Nanobody replacements against a BrnT family toxin

A leucine on a strand of the target, reached by both CDR1 and CDR2 of the starting nanobody, was the landmark of this site. The target was a BrnT family toxin from Cysteiniphilum, possibly a single domain of it. All structures and changes in binding here came from computation, not experiment.

Target sequence: MFEWDEKKNKQLKQERHISFEQIVTAIENGDLLAIDDNVNHPNQSILRVRIGDYVYSVATEQRNNNLRLITAYADRKQTKRFGGDTNA

Starting nanobody: QVKLQESGGGLVQPGESLTLSCAVSVRDFSKLLLGWYRQAPGKQREMVASISRRGFTPYLDSVKGRFTVSRDNTKNTVKLQMNSLKPEDTAIYYCNAVREERGILTPYWGQGTQVTVSS

Folding the sequences together gives this model.
């Protein structure tokens, strides 16, 4: 199951125009592109998730049967990285 | 039981090519996020390439244009074609698969295959 802090979710909606609900929908629809280690937080992973024209980096922590979504941002480097994968 | 089995590693000269292959026996192969990671001695593991369920294929900047990832949903395999190999590509290469079900991400890793590019 997915979980998050709703105060953080409201902040993301207001400041970054993204919600954890949109991120969950993208993951469930198969738009998870990569999982990277978070070198500064060894118990966390960074999910790279495609939403619209952007790739979002989502800091997460696995907690038993729940994936906790911590924060998310549109990632310019990751968007550029994935922009070339549609060359067909 | 082994869920991911890499093959195709070896010792090559700079400029040569290798093809890595990974046999995947995780259920629902077509729904998996598949990838290749590498780790050189004393360095952190890094993603080299992945291929999403929807077919998107991101690459590490230093391998873009030289490496190509592909998946075969009929044979349940993922491959990494590595062209124009350089000494800095020397690493253990790992196959990775991720299954997502209702907020549970289950990663699977192979044991790795060594790629060595001599000078």
């Amino acid at each position: 199951m997915f979980e998050w802090d709703e105060k953080k979710n409201k902040q993301l909606k207001q400041e970054r125009h993204i919600s954890f609900e949109q991120i969950v929908t993208a993951i469930e629809n198969g738009d998870l592109l990569a999982i990277d280690d978070n070198v500064n937080h060894p118990n966390q992973s960074i999910l790279r998730v495609r939403i619209g024209d952007y790739v979002y980096s989502v800091a997460t922590e696995q907690r038993n049967n729940n994936l906790r979504l911590i924060t998310a941002y549109a990632d310019r480097k990751q968007t550029k990285r994935f922009g070339g994968d549609t060359n067909a | 039981q082994v869920k991911l089995q890499e093959s195709g590693g070896g010792l090559v000269q700079p400029g040569e090519s290798l093809t890595l292959s990974c046999a995947v026996s995780v259920r629902d192969f077509s729904k998996l996020l598949l990838g290749w990671y590498r780790q050189a001695p004393g360095k952190q593991r890094e993603m080299v390439a992945s291929i999403s369920r929807r077919g998107f294929t991101p690459y590490l900047d230093s391998v873009k244009g030289r490496f190509t990832v592909s998946r075969d949903n009929t044979k349940n395999t993922v491959k990494l074609q590595m062209n124009s190999l350089k000494p800095e590509d020397t690493a253990i290469y790992y196959c990775n698969a991720v299954r997502e079900e209702r907020g549970i991400l289950t990663p699977y890793w192979g044991q790795g295959t060594q790629v060595t590019v001599s000078s």

Numbering runs sequentially along each chain, not by an antibody scheme. Every replacement was made in the working design, the best binder up to that point.

Round 1. S50R and Y59F in CDR2 came with G103I in CDR3. Ser50 had hydrogen-bonded to the backbone of target Leu33, Tyr59 had grazed target Arg81, and Gly103 had sat near the target's N-terminus. The set was predicted to be strongly deleterious and was dropped. No reliable pose emerged, so crowding at position 50 or 103 was only a guess.

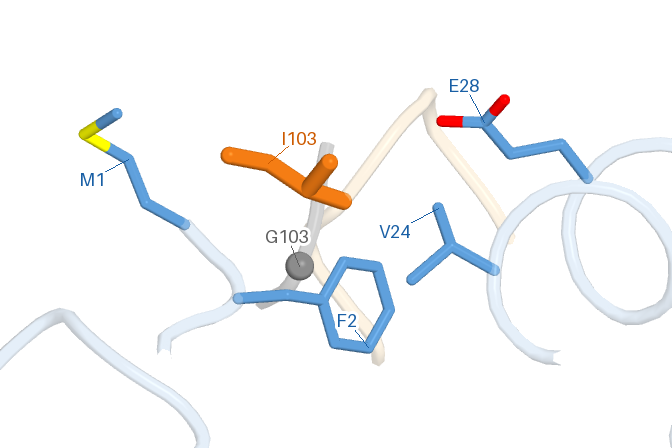
G103I beside target Met1, Phe2, Val24 and Glu28, with the old residue gray, the new one orange and the target's residues blue. Each close-up shows one of several predicted models, with close polar atoms joined by dashes; a bond that most other predictions lack is treated as absent in the text.

Round 2. R102G removed a CDR3 side chain from a residue that bonded backbone to backbone with target Met1. It was predicted to be neutral, and the working design stayed as it was. Gly102 made the same hydrogen bond, suggesting that the arginine side chain had added little.

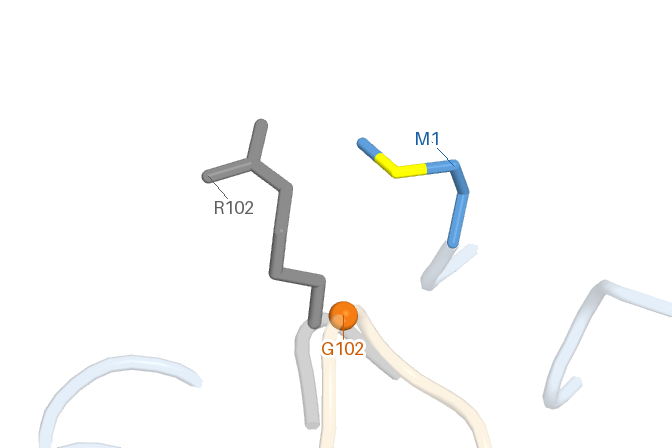
R102G beside target Met1.

Round 3. R54I replaced a CDR2 arginine that lay against target Gly30 and formed a salt bridge with target Asp31. Predicted to be deleterious, it was discarded. The complex could not be modelled confidently, but isoleucine cannot pair with a carboxylate, which was a likely cost.

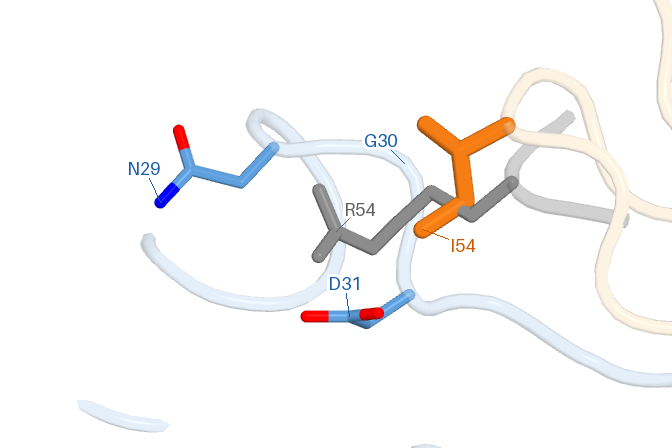
R54I with target Asn29, Gly30 and Asp31.

Round 4. F56Y and P58V altered CDR2, where Phe56 had rested on target Leu33, Arg50 and Thr86, and Pro58 on target Phe82. The pair was predicted to be beneficial and entered the working design. Tyr56 kept the same partners, while Val58 met target Arg81. Removing proline may have relaxed the backbone, though neither replacement was tested alone.

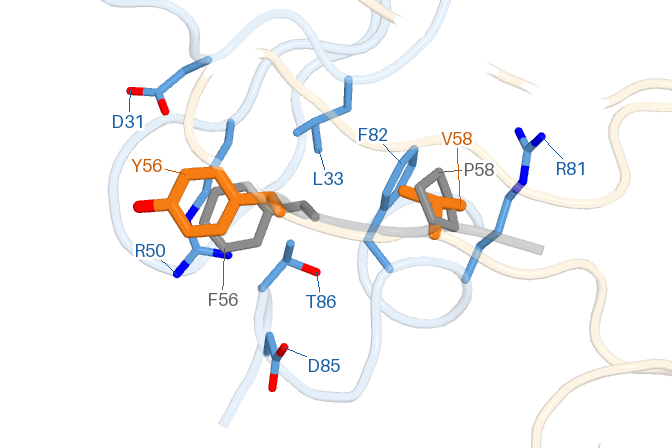
F56Y and P58V among target Leu33, Arg50, Arg81, Phe82 and Thr86.

Round 5. Y56S removed the ring lying on target Leu33, Arg50 and Thr86, while L105M changed a CDR3 leucine touching target Leu47 and Leu67. Together they were predicted to be deleterious, and neither was kept. Ser56 only brushed the target, and Met105 traded target Leu47 for Leu32. Either change in packing could have been responsible.

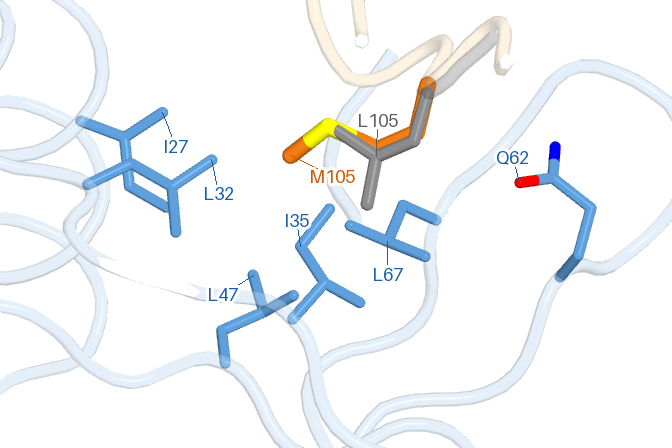
L105M with target Leu32, Ile35, Leu47 and Leu67.

Round 6. S52G in CDR2 joined G103D and L105I. Ser52 had lightly touched target Gly30, Leu32 and Leu33, Gly103 had skimmed target Met1 and Phe2, and Leu105 had leaned on target Leu47 and Leu67. This combination was predicted to be strongly deleterious and was rejected. With no dependable pose, the cause remained open, although Gly103 had again gained a side chain.

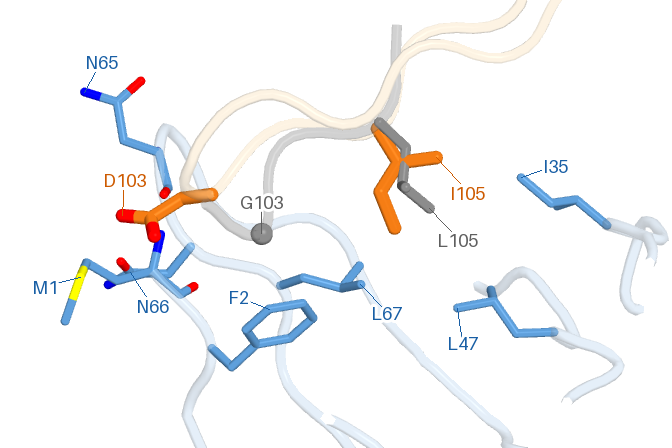
L105I and G103D laid onto the earlier design's pose, near target Met1, Phe2, Leu47 and Leu67.

Round 7. E100F and R102G changed CDR3 residues that contacted target Ile27 and Met1, respectively. The result was predicted to be deleterious and was set aside. Phe100 reached target Phe2, Ile27 and Glu28, but Gly102 lost its backbone bond. Since R102G alone had been neutral, the new ring probably displaced the loop.

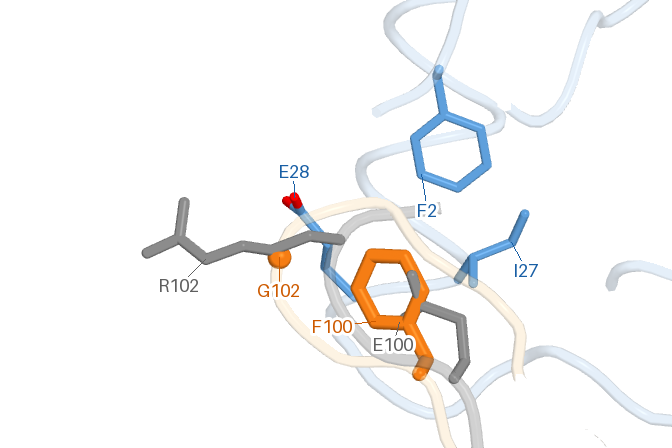
E100F and R102G with target Phe2, Ile27 and Glu28.

Round 8. V98I enlarged a CDR3 valine resting on target Ile35. The replacement was predicted to be neutral and was not adopted. Ile98 touched the same residue, so the extra carbon apparently fitted without finding anything new.

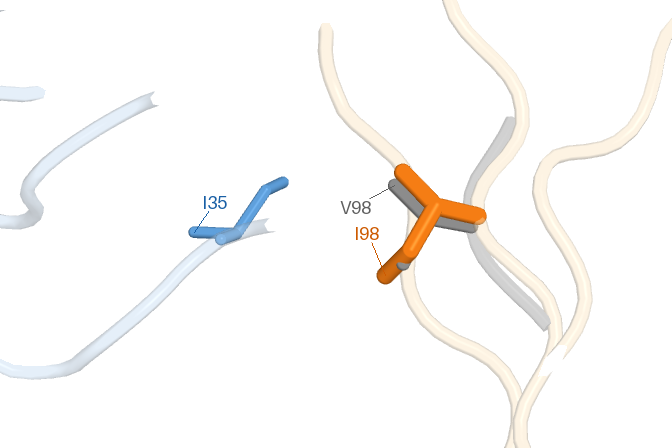
V98I beside target Ile35.

Round 9. L33M in CDR1 accompanied E100R and G103N. Binder Leu33 had covered target Leu32 through Ala34, Glu100 had touched target Ile27, and Gly103 had lain near target Met1. The trio was predicted to be strongly deleterious and went no further. The binder could not be placed with confidence, so contacts offered no explanation.

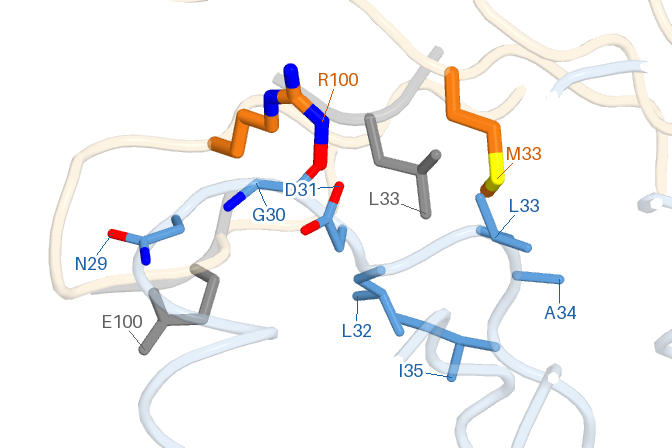
L33M and E100R with the target stretch from Asn29 to Ile35.

Round 10. R54E reversed the charge of the CDR2 residue paired with target Asp31. The reversal was predicted to be deleterious, so arginine stayed. Glu54 held no lasting contact, plausibly because the aspartate repelled it.

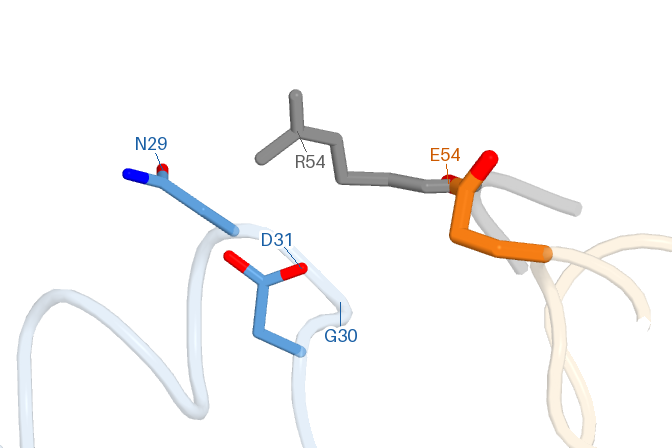
R54E with target Asn29, Gly30 and Asp31.

Round 11. V58L was combined with R102G and T106E. Val58 had touched target Arg81, Arg102 had bonded to the backbone of target Met1, and Thr106 in CDR3 had lacked a steady partner. The set was predicted to be strongly beneficial, and all three were carried forward. Leu58 nestled among target Leu33, Arg48, Arg81 and Phe82, and binder Tyr59 gained a backbone bond to that Arg81. Gly102 kept its bond, Glu106 found no partner, and binder Tyr56, Ile104 and Leu105 lost some packing. Leucine's longer reach into a partly hydrophobic hollow seemed the likeliest cause, but it was not isolated.

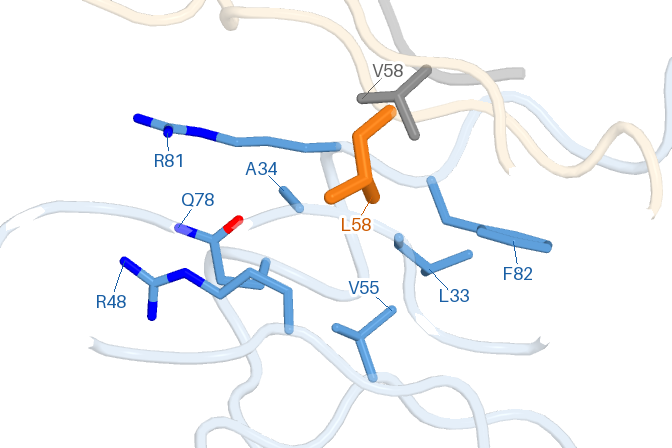
V58L among target Leu33, Arg48, Arg81 and Phe82.

Round 12. R53Y and G55T in CDR2 came with G102V. Arg53 had hydrogen-bonded to the backbone of target Glu28, Gly55 had grazed target Thr86, and Gly102 had bonded to target Met1. These replacements were predicted to be deleterious and were dropped. Yet Tyr53 bonded to target Glu28 and Gly30, Thr55 bonded along target Asp85 to Asn87, and Val102 retained its bond. The richer contacts did not explain the loss.

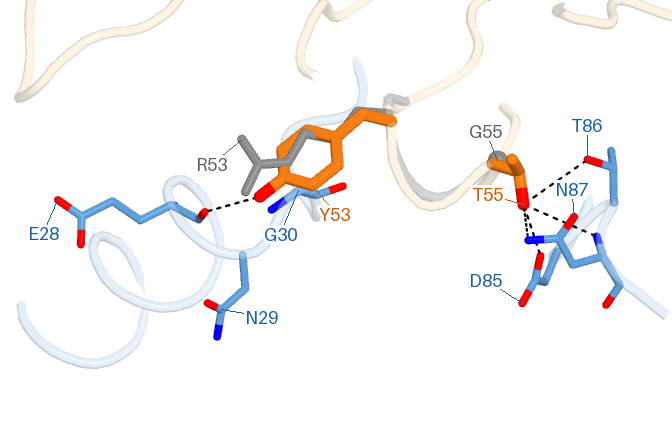
R53Y and G55T with target Glu28 to Gly30 and Asp85 to Asn87.

Round 13. L33W, L58Y and G103L enlarged a residue in each CDR. Binder Leu33 had lain on target Leu32 through Ala34, Leu58 in the hollow by target Phe82, and Gly103 near target Met1. The variant was predicted to be strongly deleterious and was abandoned. It gave no trustworthy pose, and overfilling at any of these positions was possible.

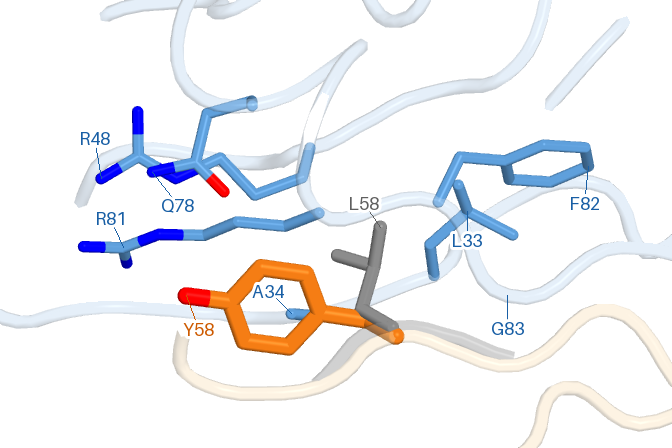
L58Y laid onto the earlier design's pose, among target Leu33, Arg48, Arg81 and Phe82.

Round 14. R53N, G55L and T57F all fell in CDR2. Arg53 and Thr57 had bonded to the backbones of target Glu28 and Gly83, respectively, and Gly55 had brushed target Thr86. Predicted to be deleterious, the set was not retained. Phe57 kept its backbone bond and added packing, but Asn53 and Leu55 made only glancing contact, and framework Lys64 lost its bond to target Phe82. The missing hydrogen bonds may have outweighed the new packing.

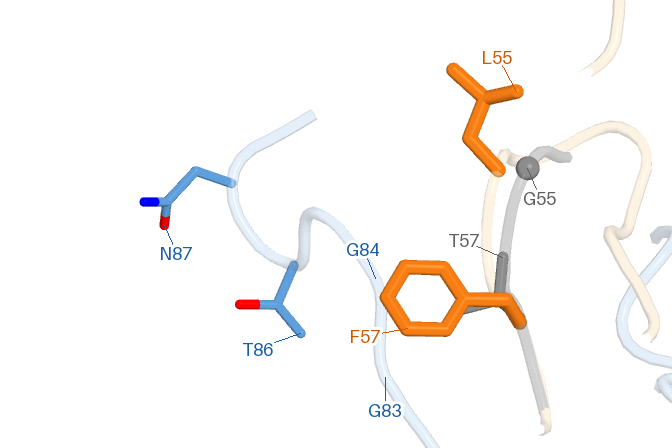
T57F and G55L with target Gly83, Gly84, Thr86 and Asn87.

Round 15. Y56G removed the CDR2 ring that by then rested on target Arg50 and Phe82. This was predicted to be beneficial and became part of the working design. Gly56 itself hardly touched the target, but binder Ser52 gained a bond to target Gly30 and packing against target Leu33, and binder Leu33 reached target Ile35. Binder Arg54 also no longer sat near the like-charged target Arg50. Losing the ring probably let CDR2 settle more favorably. Serine here in round 5 was no contradiction, since it had come with L105M and in an earlier design.

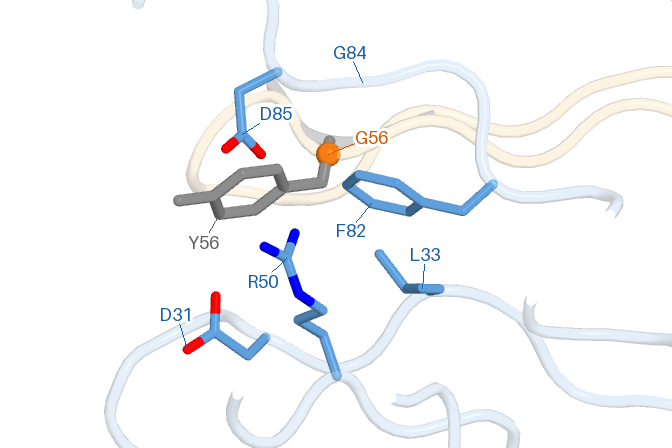
Y56G with target Leu33, Arg50, Phe82, Gly84 and Asp85.

Round 16. L33Y changed the CDR1 leucine spanning target Leu32 through Ile35, and R54K changed the arginine that bonded to target Gly30 and Asp31. The pair was predicted to be strongly deleterious and was rejected. Lys54 preserved the salt bridge but lost the backbone bond to Gly30. Tyr33 shifted toward target Ile27 and Gly30, leaving target Leu33 through Ile35. That lost strand packing was a plausible cause, though lysine could have contributed.

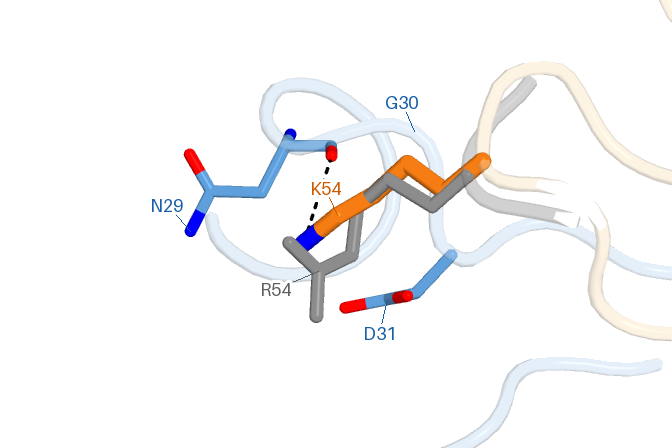
R54K with target Asn29, Gly30 and Asp31.

Round 17. R53K, Y59T and V98P replaced CDR2 residues bonded to the backbones of target Glu28 and Arg81, along with the CDR3 valine on target Ile35. The combination was predicted to be strongly deleterious, leaving the working design unchanged. No convincing pose was found. Proline might have distorted the base of CDR3, but the three effects could not be separated.

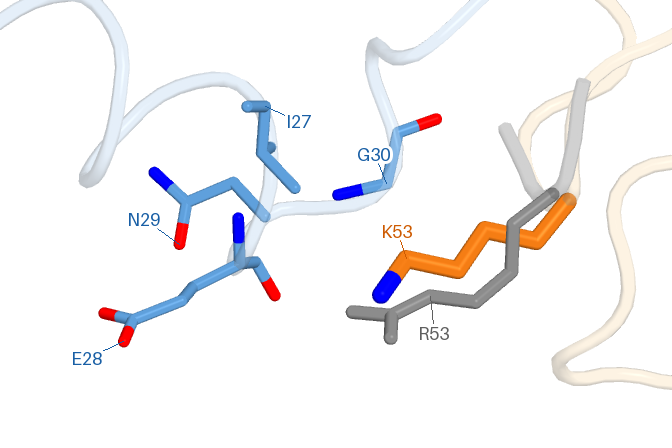
R53K laid onto the earlier design's pose, beside target Ile27 to Gly30.

The best design overall came from round 15. It differed from the start by F56G, P58L, R102G and T106E, which together were predicted to be strongly beneficial, and its interface was modelled with confidence.

Final nanobody: QVKLQESGGGLVQPGESLTLSCAVSVRDFSKLLLGWYRQAPGKQREMVASISRRGGTLYLDSVKGRFTVSRDNTKNTVKLQMNSLKPEDTAIYYCNAVREEGGILEPYWGQGTQVTVSS

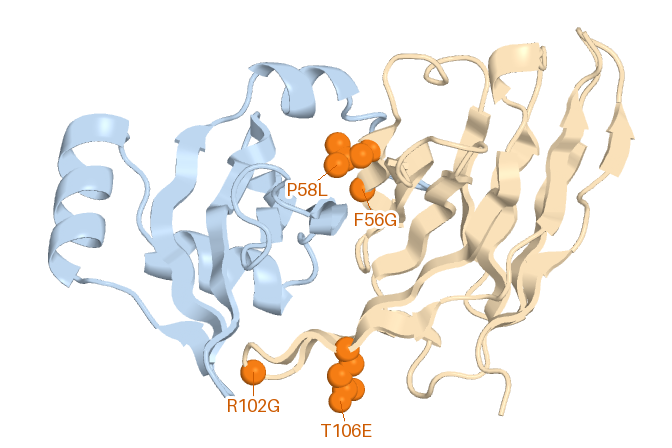
The whole final complex, with the target pale blue, the binder pale orange and the side chains that differ from the start as orange spheres.

For this target, the predictions favored medium-sized aliphatic side chains around its Leu32 to Ile35 stretch: binder Leu33, Leu105, valine or isoleucine at 98, and Leu58 reaching toward target Arg81 and Phe82. They also favored arginine at 54, facing target Asp31, and glycine over tyrosine at 56 once Leu58 was present. Binder Tyr37, Ser50, Arg53, Thr57 and Tyr59 supplied hydrogen bonds to the target's backbone, as did position 102, which needed no side chain.

The clearest things to avoid were isoleucine or an acidic residue at binder position 54. Aromatics at 33 or 100, and replacements of Arg53, Gly55 or Leu105, were disfavored only in combinations. The same caveat applied to Gly103, but every variant that gave it a side chain was predicted to be strongly deleterious, so the predictions favored keeping that glycine.